Designing a minibinder against a RidA family protein

The target is a RidA family protein from Bacillaceae: MKKEILTQNAPQPTGPYSQGLEADGFIFVSGQDGVHPNGELAGDSITEQTIACLKNIEQILKKAGAGLNDIVHMTCHLADLSKDNVYAFNQVYAAYFENVDSKPARITVGSVLMETSVEITAIAYRKKE

The starting design is a 63-residue minibinder: GPPSRSVRREAERQGRALAKKLGFDTAEILVAWDADEERTLFLLRLRDKRGNEKLKIIYVPKD

Predicted structure:
Amino acid sequence: MKKEILTQNAPQPTGPYSQGLEADGFIFVSGQDGVHPNGELAGDSITEQTIACLKNIEQILKKAGAGLNDIVHMTCHLADLSKDNVYAFNQVYAAYFENVDSKPARITVGSVLMETSVEITAIAYRKKE
Amino acid sequence: GPPSRSVRREAERQGRALAKKLGFDTAEILVAWDADEERTLFLLRLRDKRGNEKLKIIYVPKD
Repeated sequence: MKKEILTQNAPQPTGPYSQGLEADGFIFVSGQDGVHPNGELAGDSITEQTIACLKNIEQILKKAGAGLNDIVHMTCHLADLSKDNVYAFNQVYAAYFENVDSKPARITVGSVLMETSVEITAIAYRKKE
Repeated sequence: GPPSRSVRREAERQGRALAKKLGFDTAEILVAWDADEERTLFLLRLRDKRGNEKLKIIYVPKD
């Protein structure tokens, strides 16, 4: 059975989708933009927007009783897949995941994004007890 | 909201200590945002005299 995940500590859905969804130990986090929970852009830089994306994902996982160590896959969309932007994104990403034992599987791609520089989806898995 | 002056000073103190521990000379705060109701997240840039850089995240309890 699917269970909806919804926290005020991440941006509210702005369309016909769930913030997060849990089924059979898997947690699916909808794409998180580089915005604060109130929907405002976190800043102009990819550094600021990456922190915001990762913070939003972490808060949604926390609502489901999970954390960064439970993430199995990350799909990272950058509006501009230049060397400089990929470097800046990875510097922040590495800092955020520094203490995670097994880093998630990951893809990073360039994508046409409406108003943000970074958007990330995540899949986590939490073993039943 | 923005961190209080005492929380920011503590982040600067921890940043200097972390820089020293890791062989860097300075630590600069790039981002200071609420992590949750109890803590502020700080993104730090550590830098040495050769210009090598490393980013670190620390959390400091709010006042």

The site is mostly helical. It includes the target's hydrophobic Ile51, Val92, Ala95 and Tyr96, its polar or charged Glu48, Lys55, Glu58, Gln59 and Lys62, and its loop residues Asn9, His36 and Glu98. The binder faces it with three strands, and every substitution below is in the binder. All structures and outcomes here are computed predictions, not laboratory measurements. Each variant is compared with the parent sequence, meaning the best design so far.

With p.Asp36Asn, is binding to the target tightened or loosened? Loosened, the prediction says. Both side chains, on the first strand, only graze the target's Lys62, but the binder's Ala35 loses its backbone hydrogen bond to the target's Gln59. Removing a negative charge near a lysine may let this end of the strand drift. Asp36 stays.

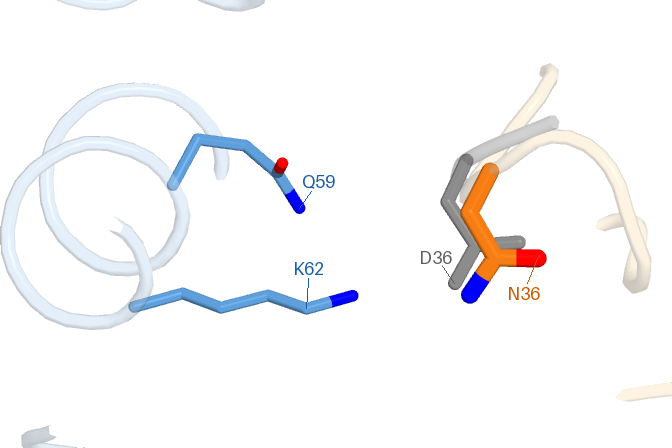
Close-up of p.Asp36Asn near the target's Gln59 and Lys62, with the old side chain gray, the new one orange and target residues blue. These views use one predicted model apiece and draw its polar contacts as dashes; the description keeps to bonds found in a majority of the models.

How would p.Trp33Val change the binder's engagement with the target? It is predicted to strengthen engagement. On the first strand, tryptophan rests against the target's His36, Ala42, Glu48, Ile51 and Ala52, whereas valine only brushes His36, Ile51 and Lys55. However, the binder's Leu41 now reaches the target's Tyr96. The large ring may have been propping the surfaces apart. This variant becomes the parent sequence.

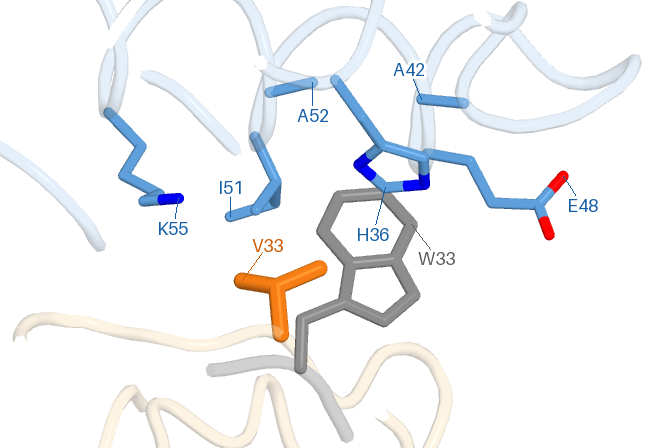
Close-up of p.Trp33Val with the target's His36, Ala42, Glu48, Ile51, Ala52 and Lys55.

How would you characterise the impact of p.Asp36Pro on the bound state? The modelled bound state is greatly destabilised. In the current parent, Asp36 forms a salt bridge with the target's Lys62; with proline, no reliable complex emerges. Proline removes the charge and restricts the backbone, and either could matter. Asp36 is kept.

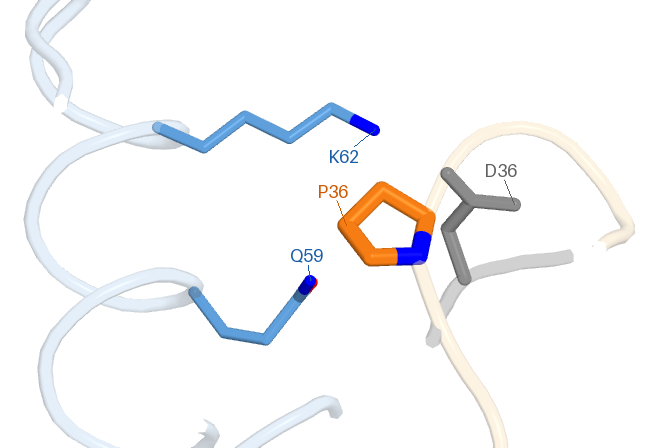
Close-up of p.Asp36Pro laid onto the parent's pose, with the target's Gln59 and Lys62.

How would you describe the predicted impact of p.Asp34Ser on binding? Negligible, most likely. This first-strand residue hydrogen-bonds to the target's Lys55 through its backbone, which serine does just as aspartate did. The parent sequence is unchanged.

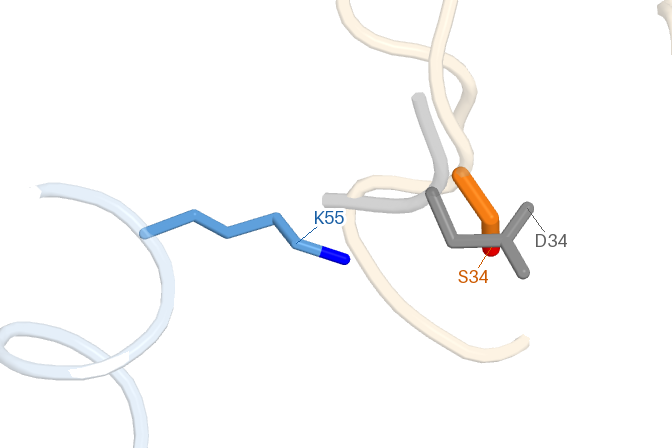
Close-up of p.Asp34Ser with the target's Lys55.

Does p.Val31Ala tighten or loosen binding? It tightens it, by the look of the model. Valine, on the first strand, lies against the target's Glu48 and Ile51, and alanine keeps only Glu48. In exchange, the binder's Leu30 meets the target's Thr47, and its Val33 settles against the target's Ala52 and Lys55. Again, less bulk seems to let the strand sit closer. Ala31 joins Val33 in the parent sequence.

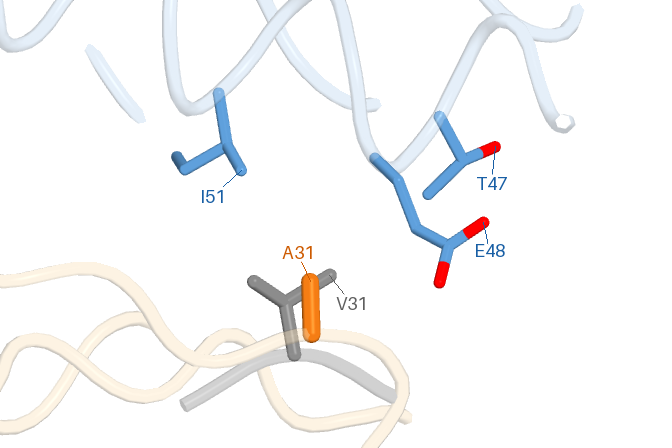
Close-up of p.Val31Ala with the target's Thr47, Glu48 and Ile51.

How would p.Asp34Ser change engagement in this new background? It leaves predicted engagement about the same. The backbone hydrogen bond to the target's Lys55 survives once more, suggesting that the carboxylate adds little. The serine is not carried forward.

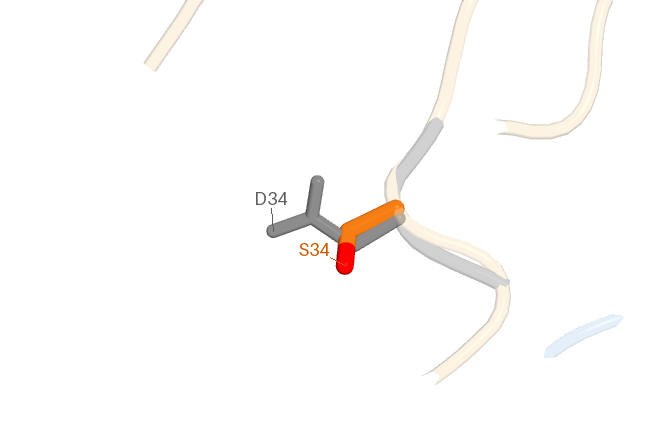
Close-up of p.Asp34Ser, with no target residue near enough to be drawn.

What do p.Leu30Lys and p.Leu43Asp together do to the bound state? They are predicted to destabilise it severely. In the parent, Leu30 on the first strand touches the target's Thr47, and Leu43 on the second covers the target's Ile51 and Val92. The variant has no dependable placement. Burying aspartate against hydrophobic residues should be costly, but its effect cannot be separated from the lysine's. Both leucines remain.

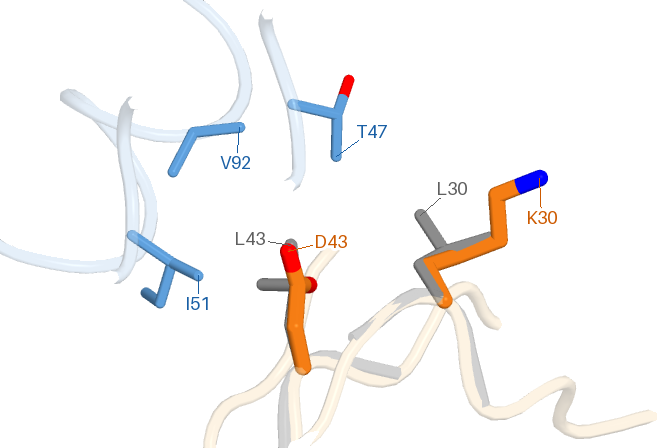
Close-up of p.Leu43Asp and p.Leu30Lys laid onto the parent's pose, with the target's Thr47, Ile51 and Val92.

What impact on binding would you expect from p.Glu37Thr with p.Leu55Ile? Strongly negative, the model suggests. The binder's Glu37, in a loop, hydrogen-bonds to the target's Asn9, while its third-strand Leu55 sits against the target's Gln91 and Val92. After the changes, the model cannot dock the binder with confidence. Shortening the polar side chain or moving the leucine's branch point could be responsible. Neither substitution is kept.

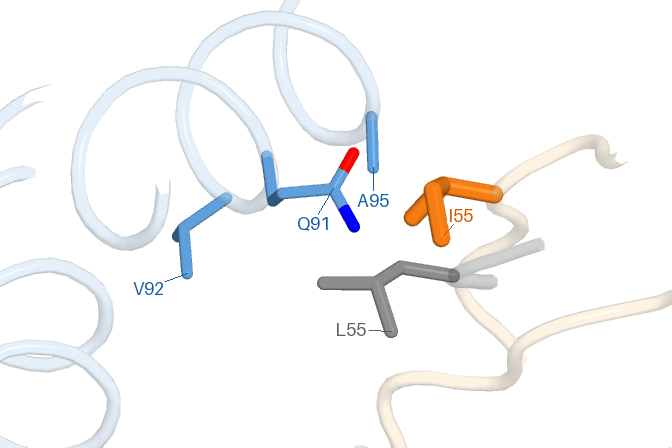
Close-up of p.Leu55Ile with the target's Gln91, Val92 and Ala95.

With p.Val33Pro, is predicted binding tightened or loosened? Seemingly neither. Valine's contacts with the target's Ala52 and Lys55 give way to proline's contact with Ile51, and the binder's Leu41 picks up the target's Lys55. Both residues are compact and nonpolar, which fits the idea that tryptophan was too large. Val33 stays.

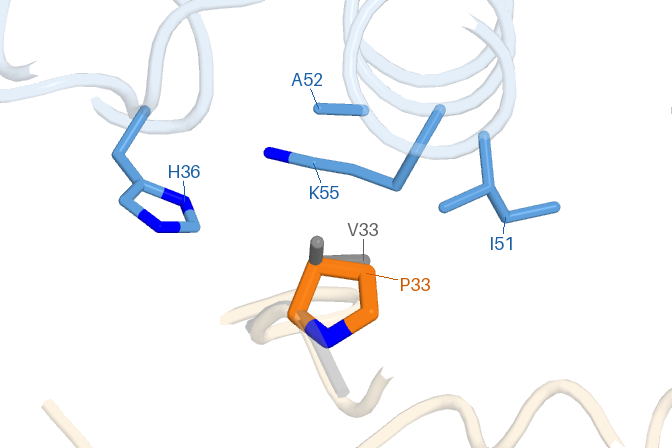
Close-up of p.Val33Pro with the target's His36, Ile51, Ala52 and Lys55.

How would p.Leu41Phe change the binder's engagement? It weakens predicted engagement sharply. Leucine, on the second strand, nestles against the target's Ile51 and Tyr96, while the phenylalanine variant finds no convincing pose. The position remains hydrophobic, so the likely trouble is a rigid ring too large for the space. Leu41 is retained.

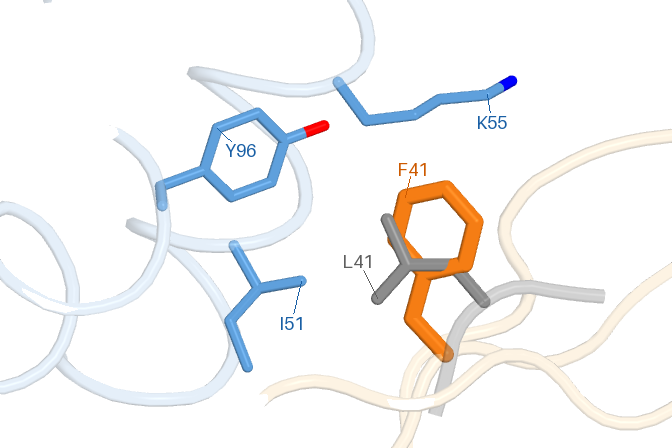
Close-up of p.Leu41Phe with the target's Ile51, Lys55 and Tyr96.

How would you characterise the impact of p.Asp34Glu with p.Ala35Tyr on the bound state? The computed bound state is stabilised. Both positions keep their backbone hydrogen bonds, 34 to the target's Lys55 and 35 to its Gln59. Tyrosine also lies along the target's Lys55 and Glu58 and hydrogen-bonds to Glu58, although the binder's Asp36 loses its salt bridge to the target's Lys62. A ring with a hydroxyl suits these long side chains with charged tips, but the gain belongs to the pair of substitutions. Both enter the parent sequence.

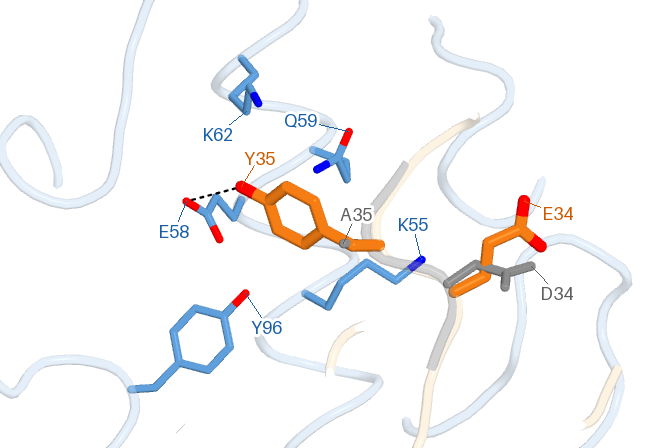
Close-up of p.Ala35Tyr and p.Asp34Glu with the target's Lys55, Glu58, Gln59, Lys62 and Tyr96.

How would you describe the impact of p.Glu34Lys with p.Tyr35Gln? Very negative for predicted binding. The parent's hydrogen bonds from these positions to the target's Lys55, Glu58 and Gln59 give way to a complex too uncertain to read. A positive charge near the target's Lys55 may be unwelcome, and the ring is gone too, so the cause is unresolved. The parent sequence stands.

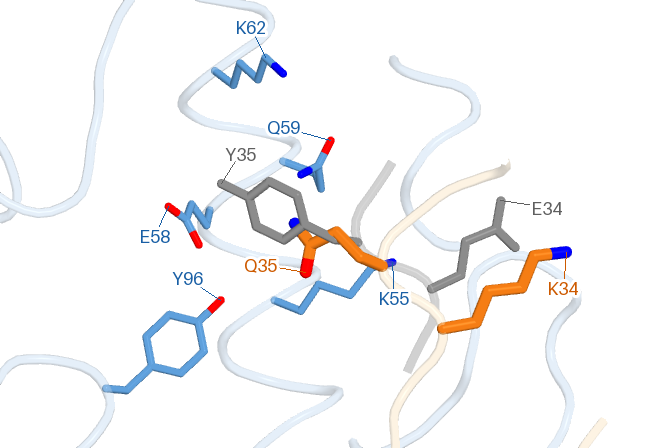
Close-up of p.Tyr35Gln and p.Glu34Lys with the target's Lys55, Glu58, Gln59, Lys62 and Tyr96.

Is binding tighter or looser with p.Tyr35Met? Looser, going by the prediction. Methionine still lies against the target's Lys55 and Glu58, but the hydrogen bond to Glu58 and the backbone bond to Gln59 both disappear. This single substitution suggests that tyrosine supplies more than a nonpolar surface. Tyr35 is kept.

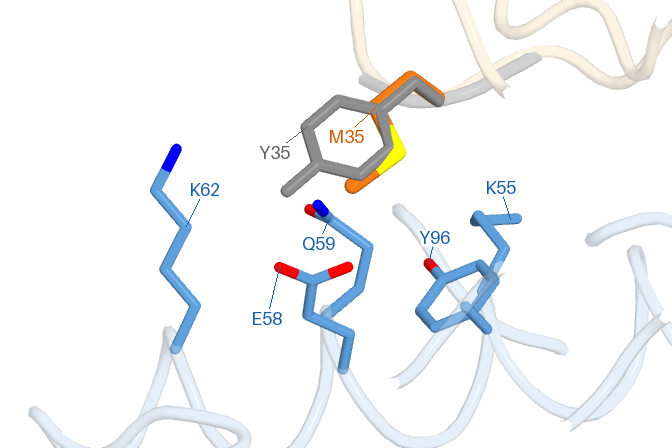
Close-up of p.Tyr35Met with the target's Lys55, Glu58, Gln59, Lys62 and Tyr96.

How would p.Lys54Ser alter engagement with the target? It leaves modelled engagement essentially unchanged. This third-strand lysine only skims the target's Glu98, and serine makes no lasting contact, so there was probably little to lose. Lys54 remains.

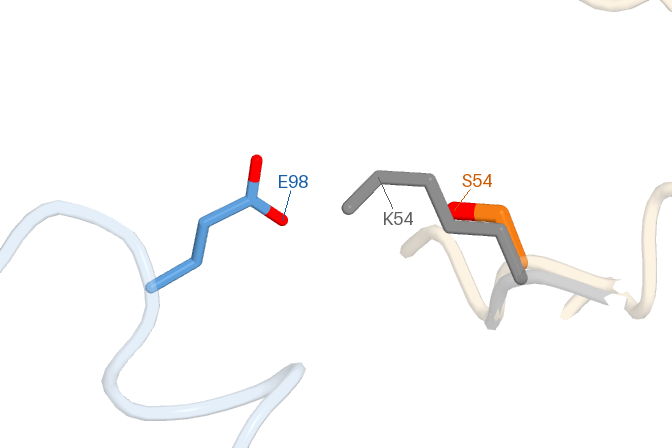
Close-up of p.Lys54Ser with the target's Glu98.

What does p.Asp36Pro do to the bound state now that Tyr35 is its neighbour? It greatly destabilises it in the prediction. Aspartate makes only glancing contact with the target's Asn9, Gln59 and Lys62, while proline presses against Asn9 and Gln59. Yet the binder's Glu34 and Tyr35 lose their backbone hydrogen bonds to the target's Lys55 and Gln59. With no salt bridge left to lose, a distorted strand is the likelier explanation. Asp36 stays.

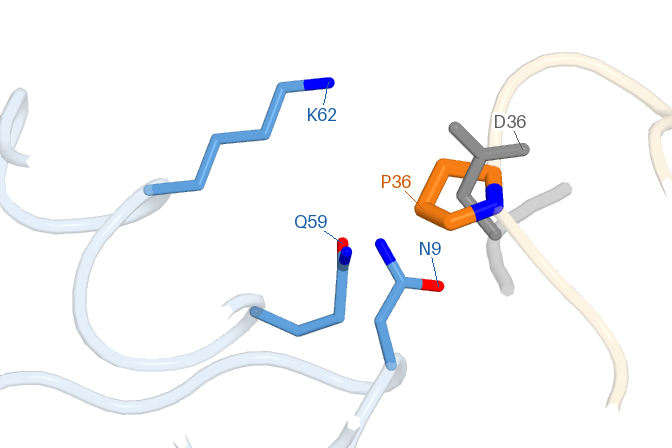
Close-up of p.Asp36Pro with the target's Asn9, Gln59 and Lys62.

What is the expected impact of p.Arg39Lys on binding? Negligible, most likely. Arginine, on the second strand, holds its positive charge near the target's Lys62, and lysine has no consistent target contact. Easing that apparent repulsion brings no clear benefit, so the parent keeps Arg39.

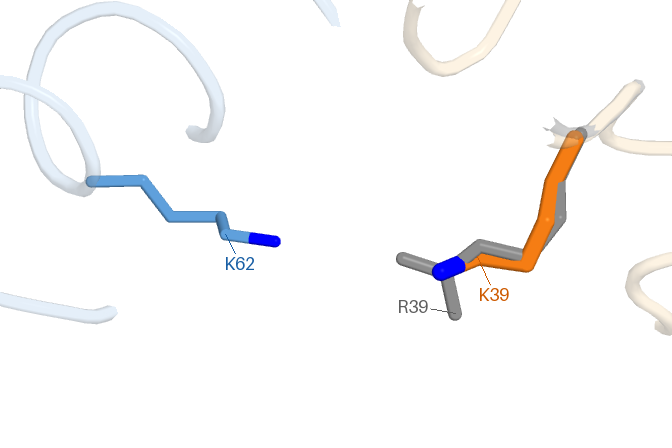
Close-up of p.Arg39Lys with the target's Lys62.

With p.Tyr35Glu and p.Arg39His, is binding tightened or loosened? Loosened, as modelled. Glutamate gives up tyrosine's packing and hydrogen bonds and merely brushes the target's Asn9, Lys55 and Gln59. Histidine, unlike arginine, makes no sustained approach to the target's Lys62. Losing the tyrosine is the more plausible cause, though this variant does not isolate it. Neither change is adopted.

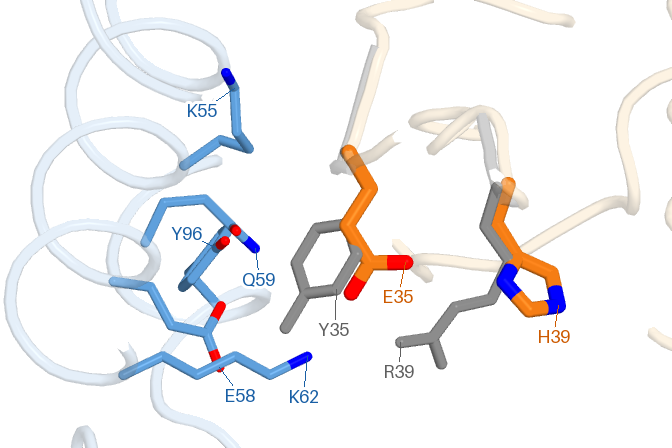
Close-up of p.Tyr35Glu and p.Arg39His with the target's Lys55, Glu58, Gln59, Lys62 and Tyr96.

How would p.Tyr35Arg change the binder's engagement? It is predicted to weaken engagement greatly. Where tyrosine held the target's Lys55, Glu58 and Gln59, arginine yields no trustworthy bound structure. It could in principle pair with Glu58, but the target's Lys55 and Lys62 are nearby and may repel it. Tyr35 remains.

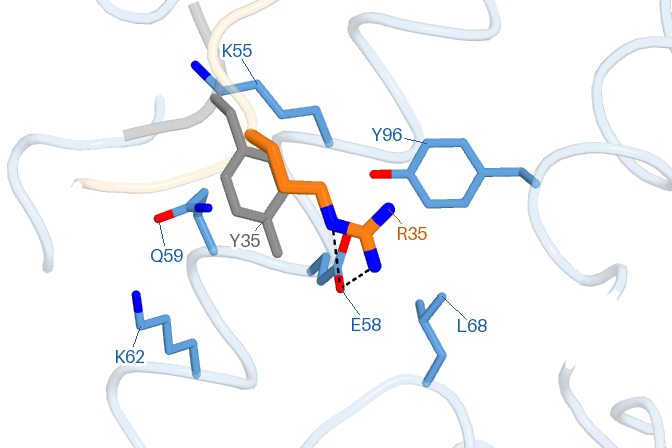
Close-up of p.Tyr35Arg with the target's Lys55, Glu58, Gln59, Lys62, Leu68 and Tyr96.

How would you characterise the impact of p.Ala31Lys with p.Tyr35Asn on the bound state? The predicted bound state is severely destabilised. The parent has Ala31 against the target's Glu48 and Tyr35 reaching its Glu58, but the variant's position is uncertain. Lysine adds bulk where trimming helped, and asparagine lacks tyrosine's ring and reach; either or both may be responsible. The parent sequence is retained.

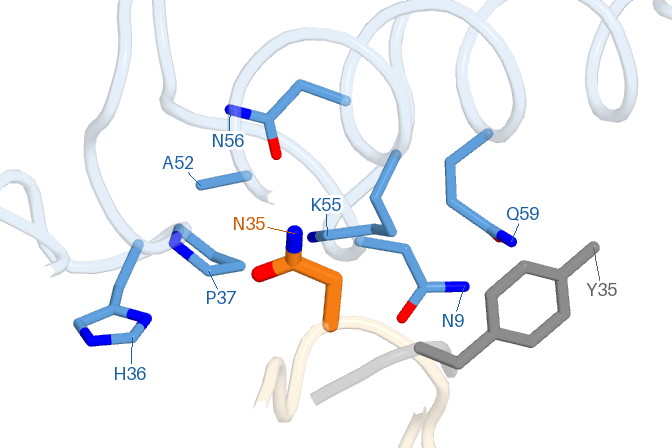
Close-up of p.Tyr35Asn laid onto the parent's pose, with target residues including Ala52, Lys55, Asn56 and Gln59.

The best design overall carries p.Val31Ala, p.Trp33Val, p.Asp34Glu and p.Ala35Tyr. It is predicted to bind far better than the starting design, with a confidently modelled interface.

Its sequence is: GPPSRSVRREAERQGRALAKKLGFDTAEILAAVEYDEERTLFLLRLRDKRGNEKLKIIYVPKD

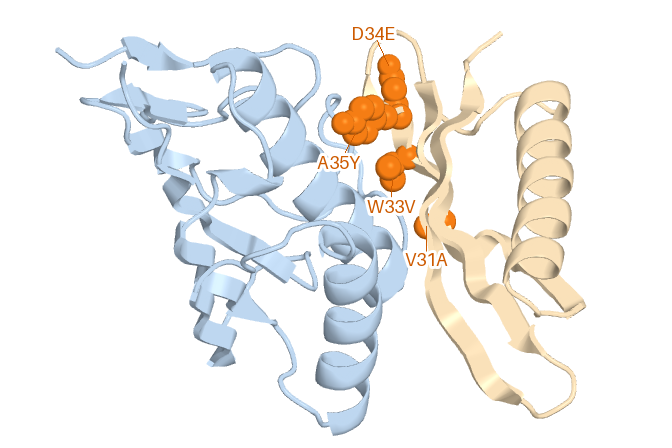
The whole final complex, with the target pale blue, the binder pale orange and the side chains that differ from the start shown as orange spheres.

So what does this target want from a binder? The predictions favor small side chains at binder positions 31 and 33, facing the target's Glu48, Ala52 and Lys55, with Leu30 alongside against the target's Thr47. They favor a first strand whose backbone at 34 and 35 hydrogen-bonds to the target's Lys55 and Gln59. Aspartate, serine and glutamate all preserve that bond at 34, while the favored residue at 35 is tyrosine, which can both pack against and hydrogen-bond to the target's Glu58. At 36, aspartate is preferred to asparagine or proline.

On the other strands, the binder's aliphatic Leu41, Leu43, Leu55 and Ile57 cover the target's Ile51, Gln91, Val92, Ala95 and Tyr96, and its Lys56 forms a salt bridge with the target's Glu98, although Lys56 and Ile57 were never varied. Binder positions 39 and 54 tolerate the single changes tried. The predictions argue against tryptophan at 33, phenylalanine at 41, proline at 36, and methionine or arginine at 35. They also caution against charges at 30, 31 and 43 and lysine at 34, though that evidence comes only from paired substitutions.